The binder covers a surface of a bacterial mRNA interferase formed by a long loop, the short strand that follows it, neighbouring loops and a helix near the C terminus. This surface mixes hydrophobic side chains, exposed backbone groups and charged residues.

Target sequence: MMRRGDIHAVDLDPGRGSEANKRRPAIIVSNDAANATAARLGRGVLTVVPVTSNIDRVYPFQVLLPAAVTGLARDSKAQAEQVRSIAVERVGERLGVVPNAIMLEVADALRLHLGL

Starting binder: MKKIIKKIEEILKELKELLEYGLKEAETPRERRVVKSYRRQSLRLRDIFKELAKEEDSKEPLRRLKKMLKKFYSSVYDFFVQQFILRELREQ

A model of the two together, with the target as the first chain:
Amino acid sequence: MMRRGDIHAVDLDPGRGSEANKRRPAIIVSNDAANATAARLGRGVLTVVPVTSNIDRVYPFQVLLPAAVTGLARDSKAQAEQVRSIAVERVGERLGVVPNAIMLEVADALRLHLGL
Amino acid sequence: MKKIIKKIEEILKELKELLEYGLKEAETPRERRVVKSYRRQSLRLRDIFKELAKEEDSKEPLRRLKKMLKKFYSSVYDFFVQQFILRELREQ
Repeated sequence: MMRRGDIHAVDLDPGRGSEANKRRPAIIVSNDAANATAARLGRGVLTVVPVTSNIDRVYPFQVLLPAAVTGLARDSKAQAEQVRSIAVERVGERLGVVPNAIMLEVADALRLHLGL
Repeated sequence: MKKIIKKIEEILKELKELLEYGLKEAETPRERRVVKSYRRQSLRLRDIFKELAKEEDSKEPLRRLKKMLKKFYSSVYDFFVQQFILRELREQ
């Protein structure tokens, strides 16, 4: 079941310009009521925050995701500026989970980037 | 391993001082949110460090943490320089 805070492999292609693309990890950030409905129906959308292992520059709207506490293969960061809606059919296997404390940081990063 | 721990402690100390500077210089709610975002992550990495430093077999995880902390410190430093230097230049 796809839950808020889970990290799944997600197909983000095609992308344009500076958009995150390719198949990569992404954090489910949509609420679980919506997630459960999409999973039950096998259609609909989820909202995700893409993840990258390029941590050379971390902006305030990005959140470090250490491999040791997330289950990811590599130390990574969440890119709140790349938040997007995706079709549930694009969601692949679960790769890890974001601890609740870090999900609070992801939420703050989204608020910061979105001006909320 | 003792050398890695000492280096991480130095980076964390410098990061703490940088974040304290940022909190003093922040003038708007948005600026404060930026500094607090970095500060929260810094404290979390410090807590991870403290747990790793207790473990007997943690040399490789500590080496990775050191690398991550160096990149994180550089990110915070560069952002604060641009944020506060640019503010002063616009006021000229």

All structures and outcomes here come from computer prediction, and none has been tested in the laboratory.

The binder meets the target with its second and third helices. Helix 2 runs from the target's L112, past P60 and the acidic E105 and D108, to P66. Helix 3 lies along the target's I55 to P60 loop and reaches L64 and D75. Each candidate is built on the baseline, the best design so far, and compared with it.

The first candidate changes F to H at position 72 and S to H at position 75, and is predicted to be severely damaging. In the baseline, the binder's F72 rests against the target's V58 and L64, while its S75 touches V58 and hydrogen bonds to that residue's backbone. The candidate has no reliable placement on the target. Histidine is more polar than phenylalanine and bulkier than serine, so either change could be responsible.

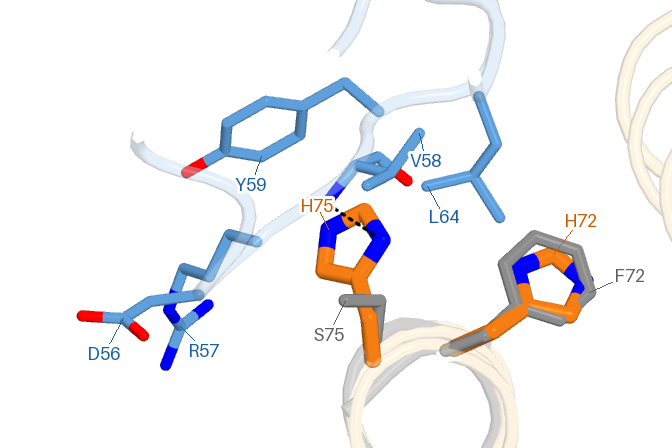
F to H at position 72 and S to H at position 75 near the target's V58 and L64, with old side chains gray, new ones orange and target residues blue. In every panel, a dashed line is a polar contact in that particular model; the text follows the consensus of the predictions, so the two can differ.

Changing R to E at position 40 and R to Y at position 44 is also predicted to be very damaging. The binder's R40 forms a salt bridge with the target's D108, and R44 forms one with E105 while hydrogen bonding to the L64 backbone. With both replaced, the complex becomes uncertain. Removing positive charge and adding negative charge opposite an acidic patch is a plausible cause, though the changes cannot be separated.

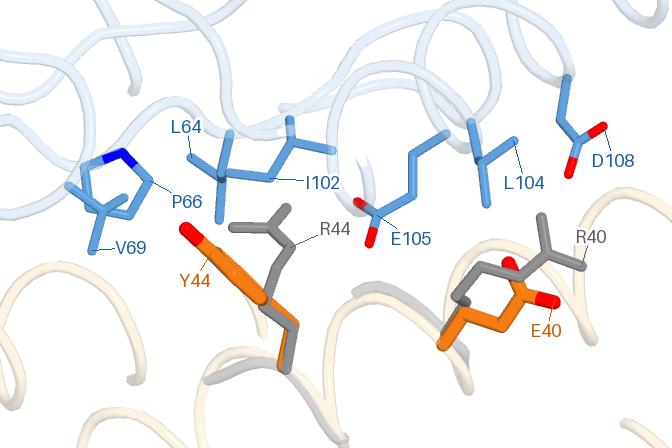
R to E at position 40 and R to Y at position 44, overlaid on the baseline's pose, with the target's L64, I102, E105 and D108.

The next candidate combines R to K at position 40, S to Y at position 75 and D to L at position 78. Together they are predicted to be highly damaging, and no dependable arrangement emerges. Lysine keeps the charge facing the target's D108, but tyrosine is much larger than the serine beside V58, and leucine cannot form aspartate's salt bridge with the target's R57. No one change can be blamed.

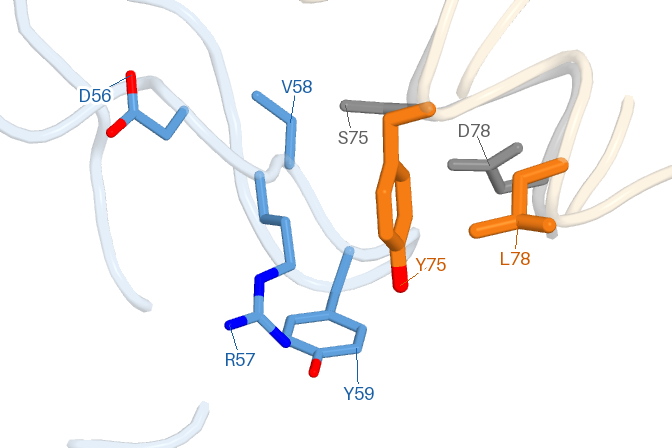
S to Y at position 75 and D to L at position 78 beside the target's D56 to Y59.

R to Q at position 30 is predicted to be tolerated, with no clear difference from the baseline, which stays. The binder's arginine hydrogen bonds to the backbone of the target's L112, whereas the shorter glutamine only grazes that residue. The binder's D78 also loses its salt bridge with the target's R57. Neither interaction appears essential.

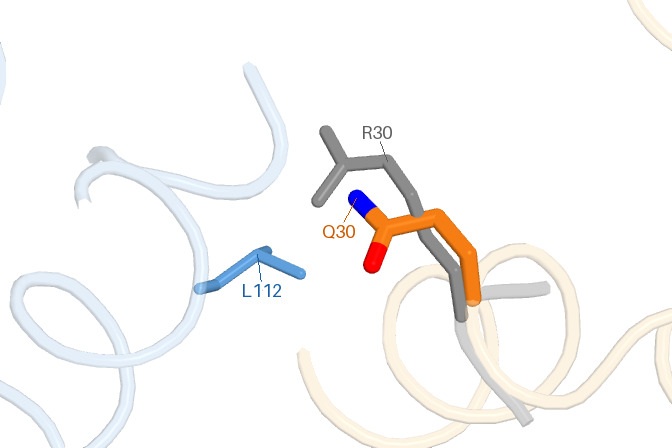
R to Q at position 30 next to the target's L112.

On its own, S to H at position 75 is predicted to be severely damaging. Serine's hydrogen bond to the target's V58 backbone gives way to a model with no settled binding mode. This change alone could therefore account for the first candidate's result. Serine probably suits the site because its small hydroxyl-bearing side chain can approach the loop closely, where a ring would crowd it.

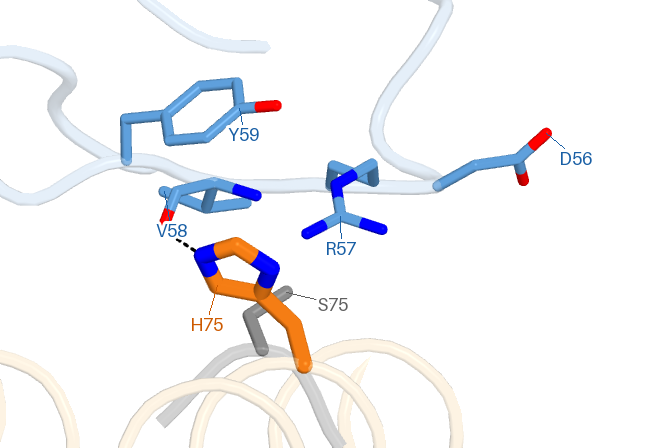
S to H at position 75 against the target's D56, R57, V58 and Y59.

For M to Y at position 68, in helix 3, the prediction is strongly damaging. The binder's methionine nestles among the target's I55, L64, P66 and D75. Tyrosine keeps these neighbours and adds hydrogen bonds to the target's L65 and S76 backbone, while the binder's R30 and D78 lose contacts elsewhere. The local contacts do not explain the result, although a rigid ring might shift how the binder sits. Extra hydrogen bonds do not guarantee a better design.

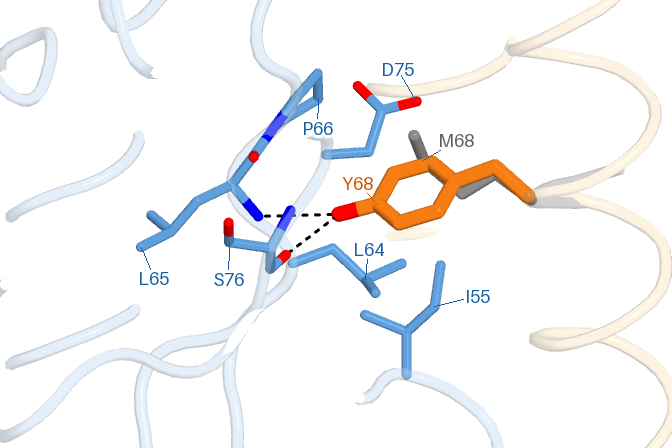
M to Y at position 68 among the target's I55, L64, L65, P66, D75 and S76.

E to K at position 14 is predicted to be advantageous, and this candidate becomes the baseline. The position lies in helix 1, where neither side chain makes lasting contact with the target. The charge reversal may act through the binder's own fold or overall charge, but the contacts offer no explanation.

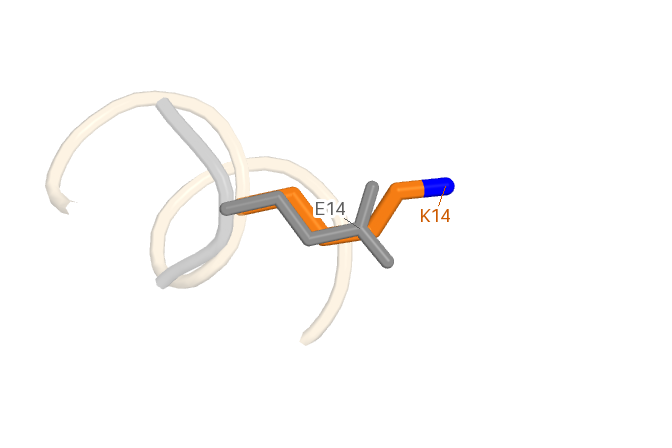
E to K at position 14, with no target residue near enough to show.

Two changes in helix 2, R to Y at position 30 and S to R at position 37, are together predicted to be advantageous, and both are carried forward. Tyrosine stays against the target's L112 but gives up the backbone hydrogen bond. At position 37, serine bonds only to the target's P60 backbone. Arginine keeps that bond, reaches the backbone of Q62 and E105, lies against A109 and forms salt bridges with E105 and D108.

Nearby, the binder's R33 and R40 gain salt bridges to the same acidic patch, while R33 and R44 lose backbone hydrogen bonds. A long, positive side chain at position 37 is the likelier source of the gain, but it is not tested alone.

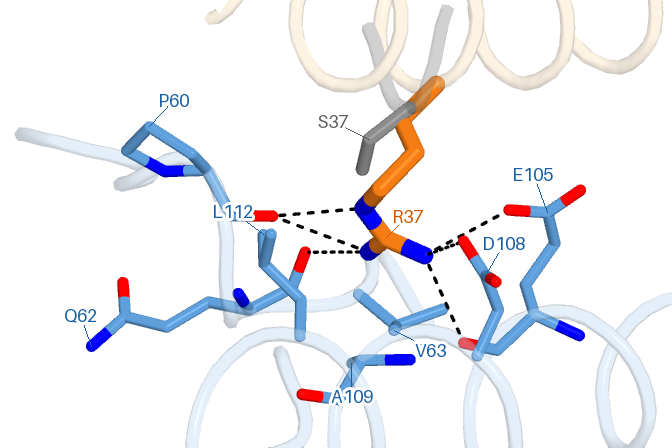
S to R at position 37 among the target's P60, Q62, E105, D108, A109 and L112.

D to A at position 78, in helix 3, is predicted to be very damaging. In this baseline the aspartate makes only glancing contact with the target's R57, as does the alanine, so direct contacts do not account for the loss. A negative charge near R57 may help even without a steady salt bridge.

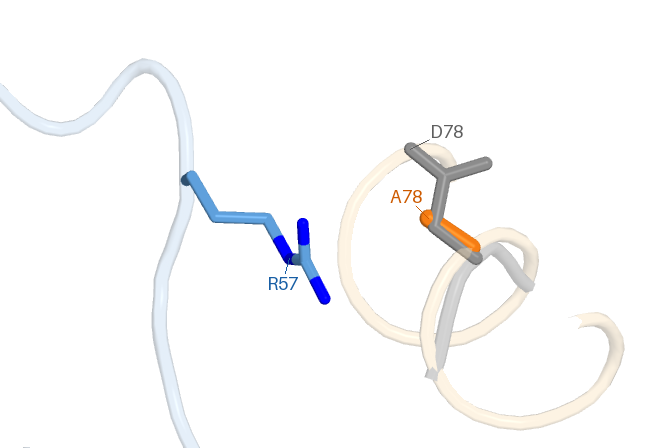
D to A at position 78 near the target's R57.

Another candidate changes R to W at position 33, Q to V at position 41 and K to P at position 71. The set is predicted to be severely damaging, leaving the binder's position unresolved. In the baseline, the binder's R33 and K71 pair with the target's D108 and D56, and Q41 hydrogen bonds to the backbone of Q62 and L64. None of the new side chains can do these jobs, and proline may also distort helix 3. Their separate effects are unknown.

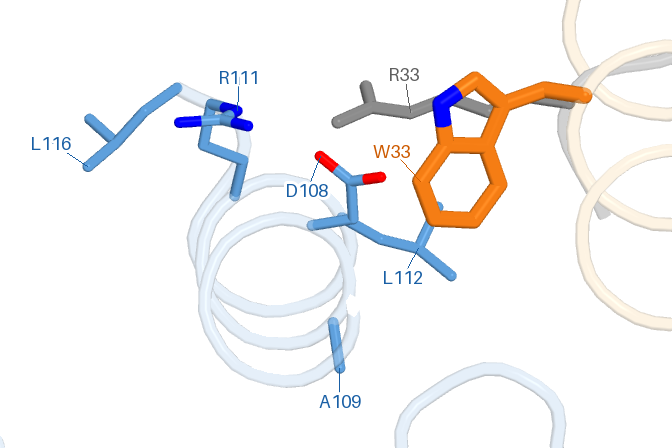
R to W at position 33 near the target's D108, R111 and L112.

The change from M to I at position 68 is predicted to be tolerated, scarcely differing from the baseline, so methionine stays. Isoleucine still touches the target's L64 and D75 but no longer reaches I55 or P66. Set beside the tyrosine result, this suggests that the site accepts a medium-sized aliphatic side chain without needing every contact.

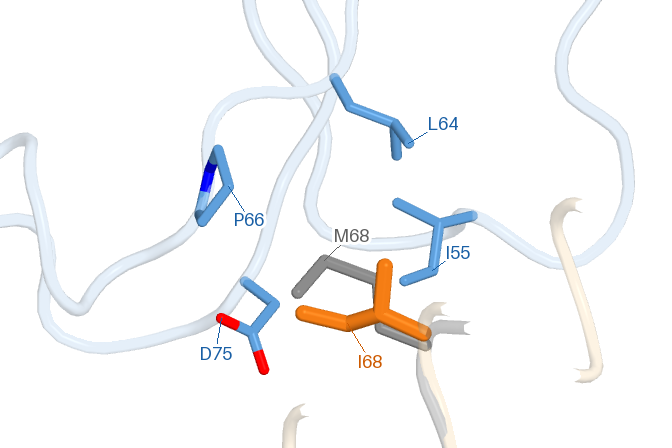
M to I at position 68 with the target's I55, L64, P66 and D75.

P to K at position 61 is predicted to be advantageous and joins the baseline. Neither residue contacts the target consistently in this comparison, so the interface gives no clear reason. Proline lacks the backbone NH used in helical hydrogen bonding, and lysine may simply suit helix 3 better.

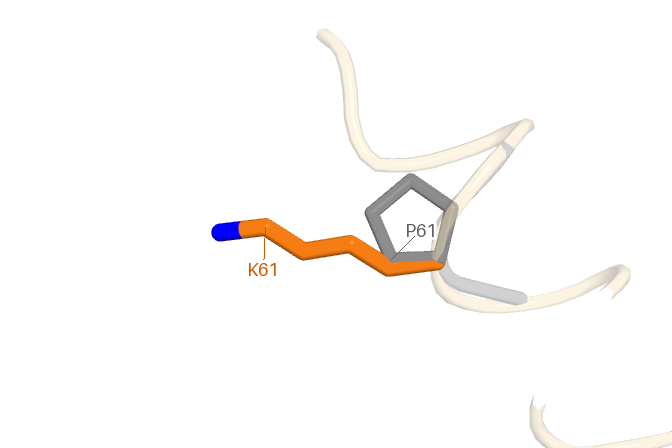
P to K at position 61, with no target residue within drawing range.

Next come V to S at position 34, R to V at position 44 and R to S at position 64. The combination is predicted to be advantageous, and all three are kept. The binder's S34 touches the target's P60, as valine does. V44 retains contact with the target's I102 but gives up arginine's salt bridge with E105. The binder's S64 hydrogen bonds to the target's D75, which arginine only brushes.

The binder's L52 and K61 also come to rest against the target's A68, and R37 reaches L112. Smaller side chains may let the surfaces settle together, though the credit cannot be divided. With R37 and R40 serving the acidic patch, a charge at position 44 seems dispensable.

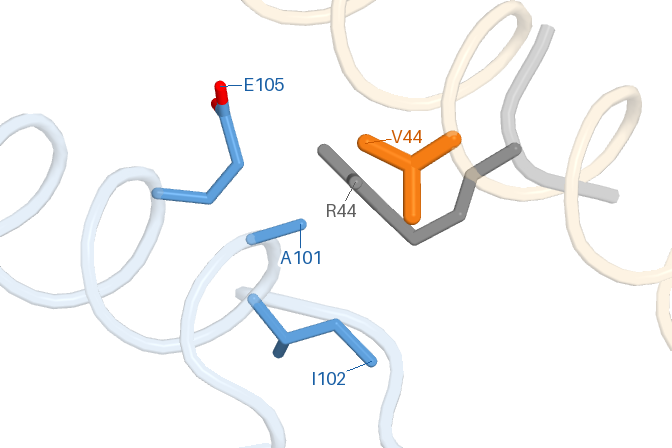
R to V at position 44 beside the target's A101, I102 and E105.

Pairing K to E at position 7 with D to A at position 78 is predicted to be damaging. Position 7, in helix 1, stays clear of the target, and position 78 is at the edge of contact with the target's R57 before and after. The binder's F72 loses contact with the target's V58. The result agrees with the earlier alanine at position 78, although position 7 may contribute.

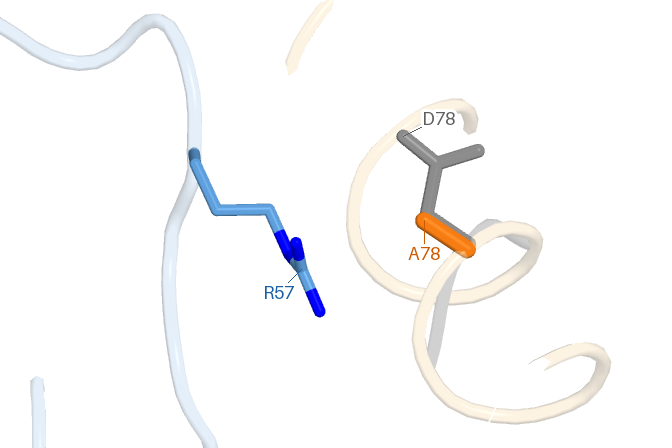
D to A at position 78, shown with the target's R57.

K to E at position 16 is predicted to be tolerated, with no real gain or loss, and is not adopted. Neither side chain at this helix 1 position engages the target. The binder's R33 moves near the target's like-charged R111 at no evident cost.

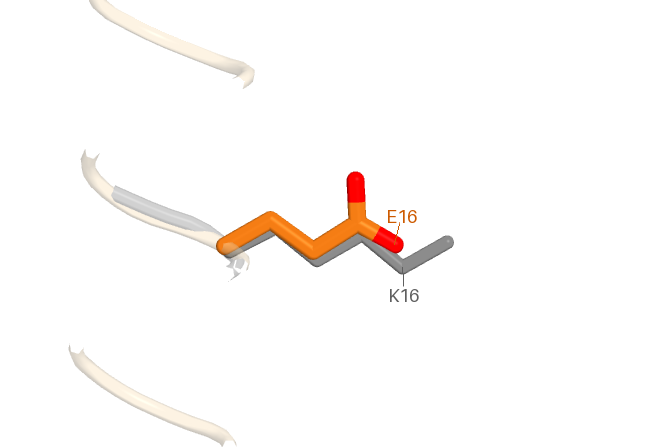
K to E at position 16, with no target residue close enough to appear.

With M to K at position 68, the prediction is severely damaging. Methionine's contacts with the target's I55, L64, P66 and D75 give way to an uncertain complex. Lysine is similarly long and flexible, and might seem a good partner for D75, but placing its charge among mostly hydrophobic neighbours is probably too costly.

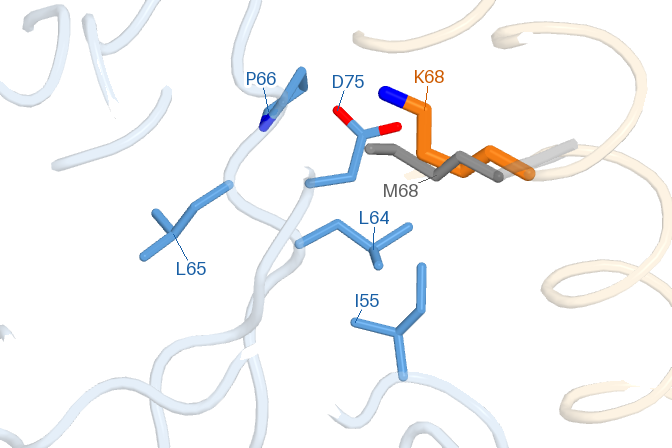
M to K at position 68 amid the target's I55, L64, L65, P66 and D75.

Q to E at position 82, in helix 3, is predicted to be tolerated, leaving the baseline unchanged. Glutamine's hydrogen bond to the target's R57 becomes a salt bridge. That brings no clear benefit, perhaps because water competes for charged groups at the edge of the interface.

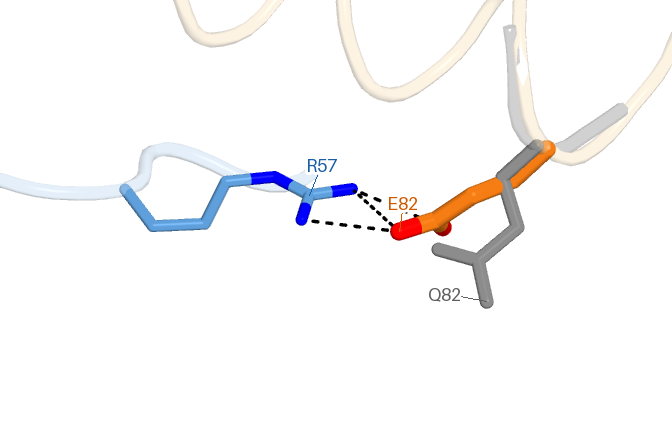
Q to E at position 82 facing the target's R57.

K to E at position 13 is likewise predicted to be tolerated, about level with the baseline, and is not kept. Neither residue has a stable contact with the target. Together with positions 14 and 16, this suggests that the effect of charge in helix 1 depends on where it sits.

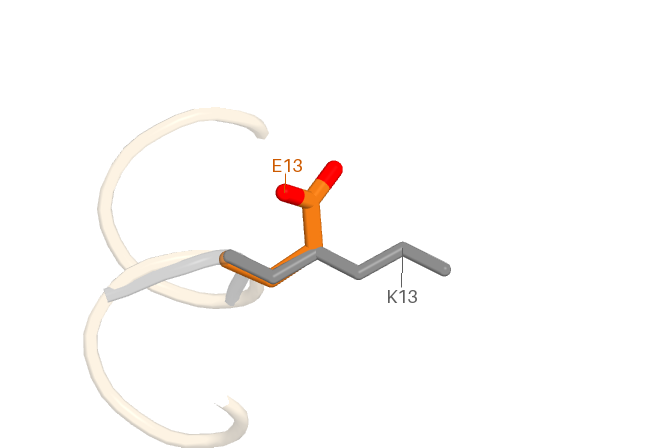
K to E at position 13, with no target residue nearby to draw.

The best design overall carries K14, Y30, S34, R37, V44, K61 and S64. It is predicted to be far better than the start, and its interface is modelled with confidence.

Final binder: MKKIIKKIEEILKKLKELLEYGLKEAETPYERRSVKRYRRQSLVLRDIFKELAKEEDSKEKLRSLKKMLKKFYSSVYDFFVQQFILRELREQ

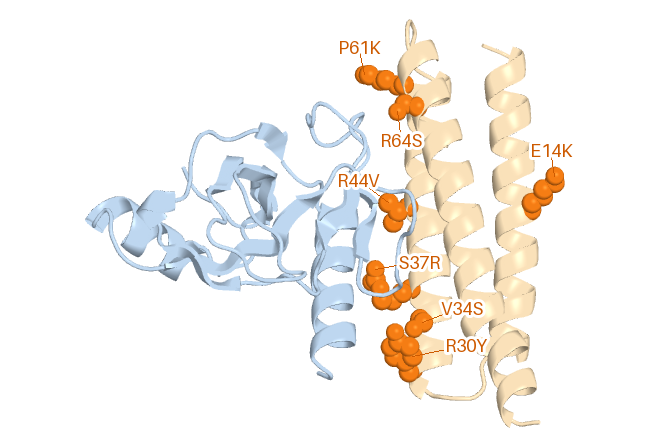
The whole final complex, with the target pale blue, the binder pale orange and side chains that differ from the start as orange spheres.

The predictions favor a binder that meets the target's E105 and D108 with long, positive side chains, here arginines at positions 37 and 40. They also favor hydrogen bonds to the exposed backbone from V58 to L64, supplied by the binder's R37, Y38, Q41 and S75. Position 75 appears to need a small polar residue.

Hydrophobic contacts carry much of the remainder. Methionine or isoleucine suits binder position 68 beside the target's L64, while the binder's F72 covers V58 and L64, Y38 and F79 meet P60, and Y30 meets L112. Around the edge, the best design places K71 by the target's D56, S64 by its D75 and D78 near R57. Away from the interface, lysine is favored at binder positions 14 and 61.

The predictions argue against rings at position 75, tyrosine or lysine at position 68, alanine at position 78, and probably negative charge opposite the acidic patch. An added hydrogen bond or salt bridge helps only when the side chain also suits its surroundings.